The surface covered by this antibody Fv was a patch of strands and loops, edged by helices, where acidic and aromatic side chains lay near a greasy C-terminal tail. It belonged to a DUF7668 domain-containing protein from the Microgenomates group. Every structure and outcome described here came from computation, and none from experiment.

Target: MDNQTFEQIKKATREVEIALVNGDYISVDSSARKSRLTGEEIKNAIDKYGGKLSLSPESTYNNIYTIEIENSNPKAWAVDLDLWTNGKLSDLTAQLTVVAEERGFIGLIDDIHVL

Starting binder: VH: QVQLVQSGAEVKKPGSSVKVSCKASGGTFSKLTIGWVRQAPGQGLEWVGSVIPIFDLTNYARKFQGRVTITADKSSNIAYMELTSLRFEDTAVYYCARLLRGEPENGVRRNSFYLDVWGQGTTVTVSS VL: QSALTQPPSASGSPGQSVTISCTGTYNDPGLLEFVSWYQQHAGKVPKLMIFETNKRPSGVPDRFSGSKSGNTASLTVSGLQAEDEADYYCSSYARNHRAIVFGGGTKLTVL

Numbering runs sequentially along each chain. Residues marked heavy or light are the binder's, and all others are the target's. At the start, heavy CDR2 lay against Lys48, Tyr49 and Val114, heavy CDR3 reached Asp82, Leu89 and Asp91, and the light chain met Tyr65, Asp80 and Asp111. Both chains touched the terminal Leu115.

With methionine in place of heavy Pro104, predicted affinity fell. The proline had rested against Leu89, and the variant could not be placed reliably on the target. Methionine is also hydrophobic, so the rigid ring may have mattered for shaping heavy CDR3.

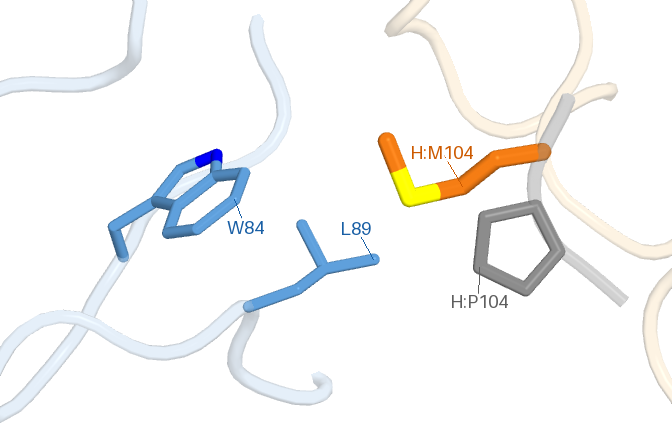
Methionine in place of heavy Pro104 near Trp84 and Leu89, with the old side chain gray, the new one orange and target residues blue. Each close-up shows one of several predicted models, with close polar atoms joined by dashes; some don't hold up in repeat predictions, and the text doesn't count them.

Relative to the parent sequence, still the starting one, valine in place of light Pro29 and tyrosine in place of light Arg98 made the modelled interaction weaker. The proline had touched Tyr65 and Ile67 and hydrogen-bonded to Tyr65 through its backbone, while the arginine had formed a salt bridge with Asp111. No dependable pose emerged, and either substitution could have been responsible.

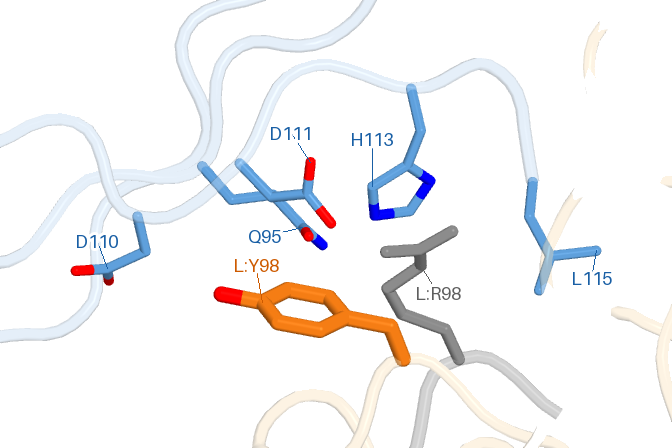
Tyrosine in place of light Arg98, with Gln95, Asp110, Asp111, His113 and Leu115.

Tyrosine in place of heavy Phe55 appeared to enhance binding in the model. The ring kept its packing against Tyr49 and added a hydrogen bond to it, while heavy Arg109 gained packing against Asp91. A hydroxyl probably suited this spot because polar partners lay within reach of the ring. This design became the parent sequence.

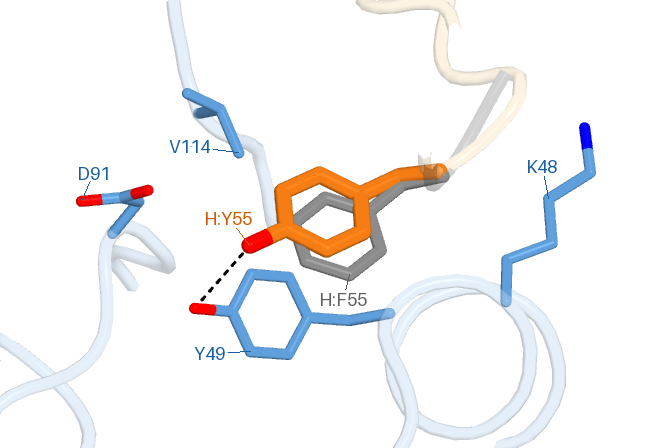
Tyrosine in place of heavy Phe55, with Lys48, Tyr49, Asp91 and Val114.

Once lysine stood in place of heavy Ile54, computed affinity dropped. Neither side chain held a steady contact with the target, so the effect was presumably indirect. Neighbouring heavy Tyr55 lost its hydrogen bond to Tyr49, and packing was lost between heavy Arg109 and Asp91 and between light Glu33 and Tyr65.

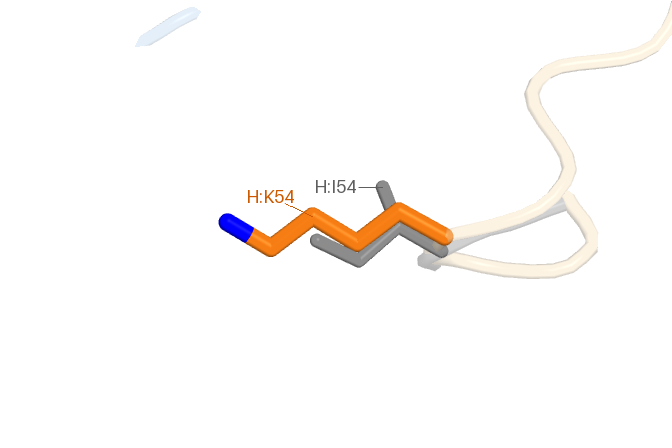
Lysine in place of heavy Ile54, with no target residue close enough to draw.

Compared with the parent sequence, arginine in place of light Glu33 weakened the predicted interaction. The glutamate had lain against Tyr65 and hydrogen-bonded to it. Reversing the charge might seem attractive near an acidic surface, but the variant had no trustworthy pose to show what the arginine did.

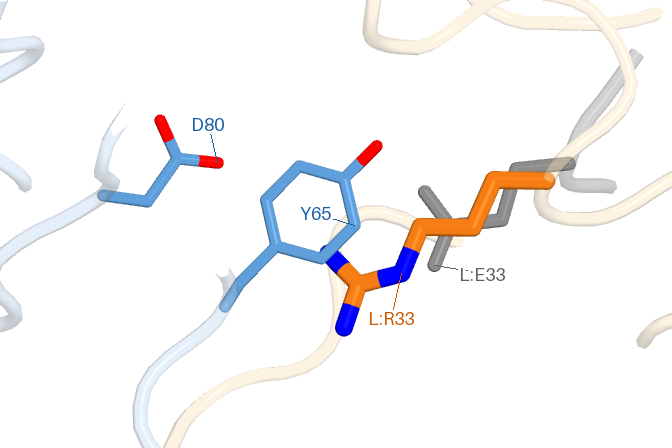
Arginine in place of light Glu33, with Tyr65 and Asp80.

The next design combined histidine in place of heavy Arg109, arginine in place of light Glu33 and leucine in place of light Ala99, and it appeared to impair modelled binding. The binder shifted on the target. Heavy Arg109 had engaged Asp82, Leu89, Ser90 and Asp91, whereas the histidine made only a backbone hydrogen bond with Val114. Light Arg33 took over the salt bridge to Asp91 and reached Leu115, and light position 99 had no steady contact before or after. The new contacts apparently did not repay those lost.

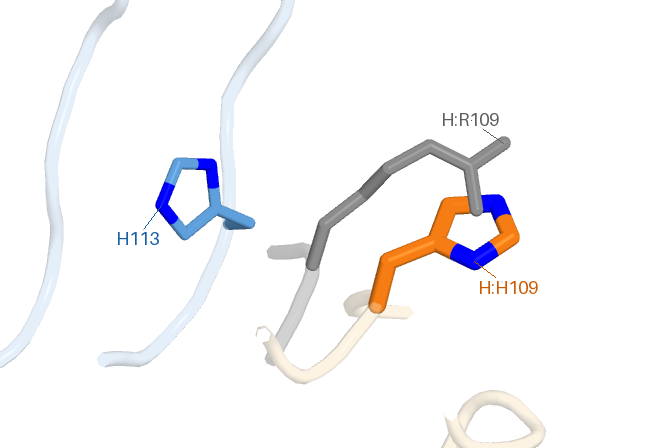
Histidine in place of heavy Arg109 near His113, with the parent binder overlaid on the variant's pose.

With valine in place of heavy Ile52 and arginine in place of light Glu33, expected affinity declined. The valine still touched Val114, and the arginine kept the Tyr65 contacts while adding a salt bridge to Asp80. Around Leu115, heavy Thr33 and heavy Arg101 replaced heavy Trp47 and heavy Asn59, and heavy Tyr55 lost its hydrogen bond to Tyr49. An extra salt bridge was no guarantee of improvement.

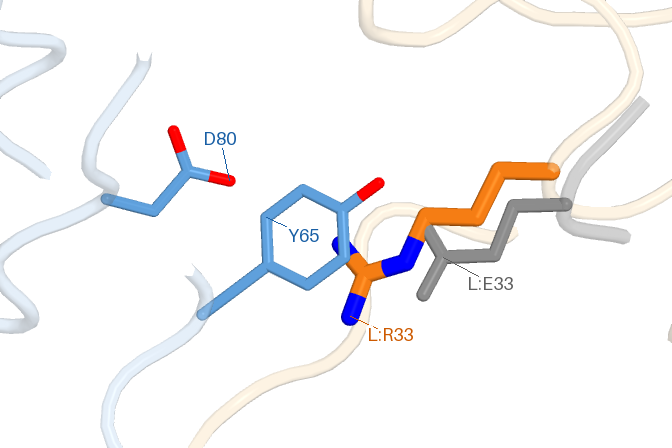
Arginine in place of light Glu33, shown beside Tyr65 and Asp80.

Against the same parent sequence, histidine in place of heavy Arg109 on its own made the predicted interaction much weaker. The arginine had hydrogen-bonded to Asp82 and Ser90, packed against Leu89 and paired with Asp91. Histidine is shorter and mostly uncharged, and in this background no convincing pose was found for it.

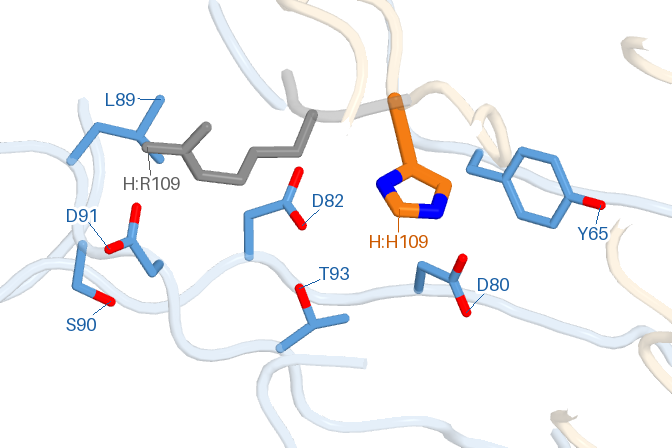
Histidine in place of heavy Arg109, overlaid on the parent's pose, with Tyr65, Asp80, Asp82, Leu89, Ser90, Asp91 and Thr93.

Aspartate in place of light Arg98 appeared to leave modelled binding about the same. The arginine's contacts with Asp111 and His113 disappeared, and the binder adopted a different pose in which the aspartate only grazed Asn71. The tie therefore said little about how much the original salt bridge was worth. The parent sequence was kept.

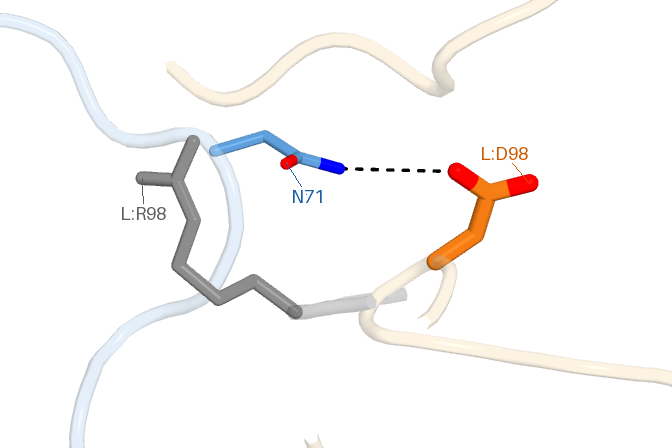
Aspartate in place of light Arg98 near Asn71, with the parent binder overlaid on the variant's pose.

With arginine in place of light Glu33 and serine in place of light Asn54, predicted affinity went down. The asparagine had made no lasting contact with the target. As with the arginine alone, the pose was uncertain, so there was no sign that serine helped.

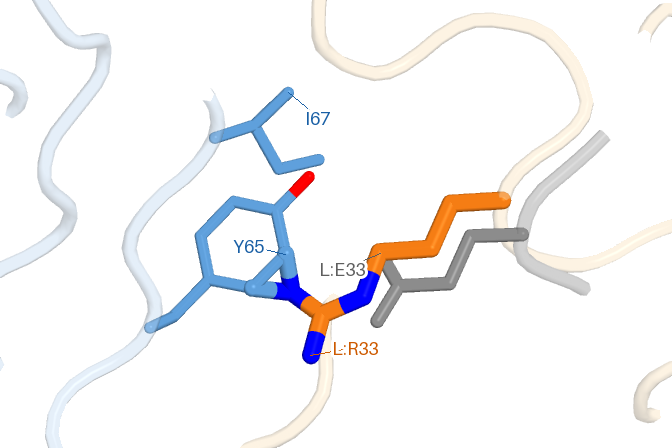
Arginine in place of light Glu33, with Tyr65 and Ile67.

Relative to the parent sequence, asparagine in place of light Glu33 and tyrosine in place of light Arg98 made the computed interaction far weaker. The pair changed the side chains that had held Tyr65 and Asp111, and no reliable pose remained. Disturbing two light-chain contact points at once may have been too much, though their shares could not be separated.

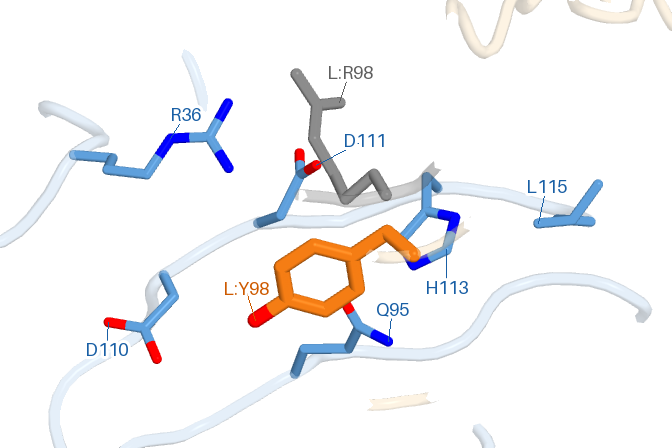
Tyrosine in place of light Arg98, with Arg36, Gln95, Asp110, Asp111, His113 and Leu115.

Modelled together, lysine in place of heavy Ile54 and histidine in place of heavy Arg109 appeared to enhance binding, although each had been harmful alone. The histidine kept the packing against Asp82 and Leu89 and the hydrogen bonds to Asp82 and Ser90, giving up only Asp91. The lysine still had no steady partner, and heavy Asp56 lost its backbone hydrogen bond to Lys48. The pair roughly preserved net charge, but the contacts did not explain the gain. Both substitutions joined heavy Tyr55 in the new parent sequence.

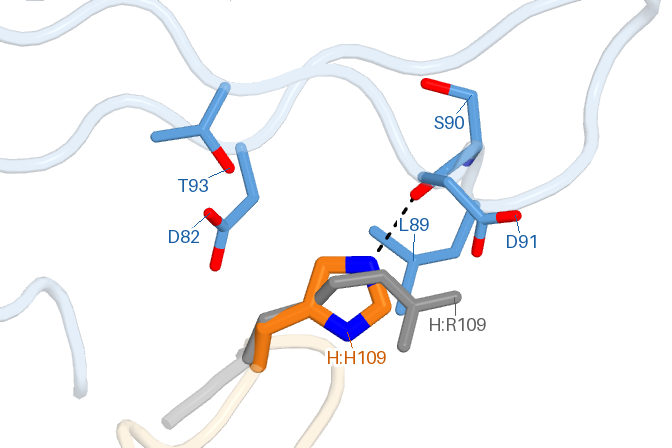
Histidine in place of heavy Arg109, with Asp82, Leu89, Ser90, Asp91 and Thr93.

With isoleucine in place of heavy Tyr114, arginine in place of light Glu33 and serine in place of light His97, predicted affinity rose sharply. In this parent the glutamate had only brushed Tyr65, and the arginine packed against it. The other two positions had no steady target contact before or after. Heavy Arg101 gained hydrogen bonds to Thr93 and the Asp91 backbone, while those from heavy Asn111 to Asp80 and from light Gly30 to Tyr65 were lost. Perhaps the glutamate had become cheaper to replace, but no single substitution could be credited. All three were carried forward.

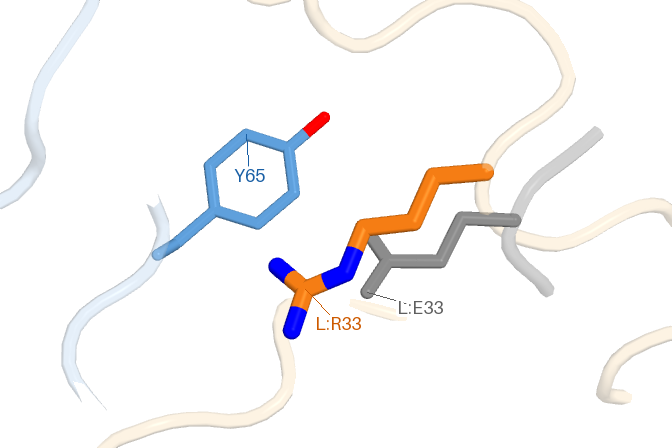
Arginine in place of light Glu33, next to Tyr65.

Compared with that parent sequence, arginine in place of heavy Glu105, arginine in place of heavy His109 and tyrosine in place of light Arg33 weakened the modelled interaction. Heavy Arg109 restored the Asp91 salt bridge, the tyrosine touched both Tyr65 and Ile67, and heavy position 105 remained without a steady partner. However, heavy Arg101 lost its bond to the Asp91 backbone, heavy Ile52 left Val114 and heavy Asn106 left Asn63. Those losses may have outweighed the gains, and the parent sequence stayed.

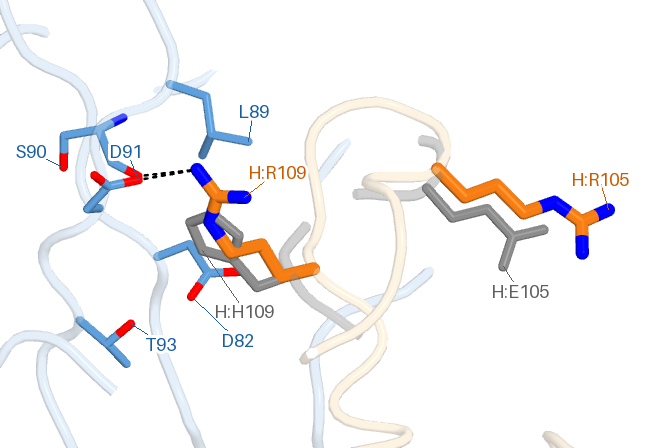
Arginines in place of heavy His109 and heavy Glu105, with Asp82, Leu89, Ser90, Asp91 and Thr93.

The best design overall carried heavy Lys54, Tyr55, His109 and Ile114 with light Arg33 and Ser97. It was predicted to bind far better than the starting sequence, through a confidently modelled interface.

Its sequence: VH: QVQLVQSGAEVKKPGSSVKVSCKASGGTFSKLTIGWVRQAPGQGLEWVGSVIPKYDLTNYARKFQGRVTITADKSSNIAYMELTSLRFEDTAVYYCARLLRGEPENGVHRNSFILDVWGQGTTVTVSS VL: QSALTQPPSASGSPGQSVTISCTGTYNDPGLLRFVSWYQQHAGKVPKLMIFETNKRPSGVPDRFSGSKSGNTASLTVSGLQAEDEADYYCSSYARNSRAIVFGGGTKLTVL

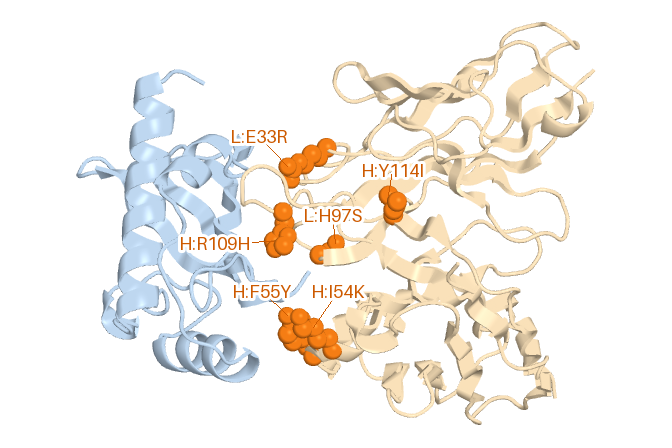
The whole final complex, with the target pale blue, the binder pale orange and side chains that differ from the start as orange spheres.

The predictions favored hydrophobic cover for Val114 and Leu115, supplied by heavy Ile52, Leu57 and Phe113. They favored tyrosine at heavy 55, the one gain isolated to a single substitution, which packed against Tyr49 and in the best design hydrogen-bonded to Asp91. Along the stretch from Leu89 to Thr93, they favored proline at heavy 104, a hydrogen-bonding arginine at heavy 101, and a residue at heavy 109 that also held Asp82. On the light chain, Pro29 and Arg33 met Tyr65, while Arg95 and Arg98 paired with Asp80 and Asp111.

The models argued against methionine at heavy 104, against the tested combinations with tyrosine at light 98, and against adding salt bridges at the expense of surrounding contacts. Heavy Lys54, heavy His109 and light Arg33 were each unfavorable alone, and were favored only in the right company.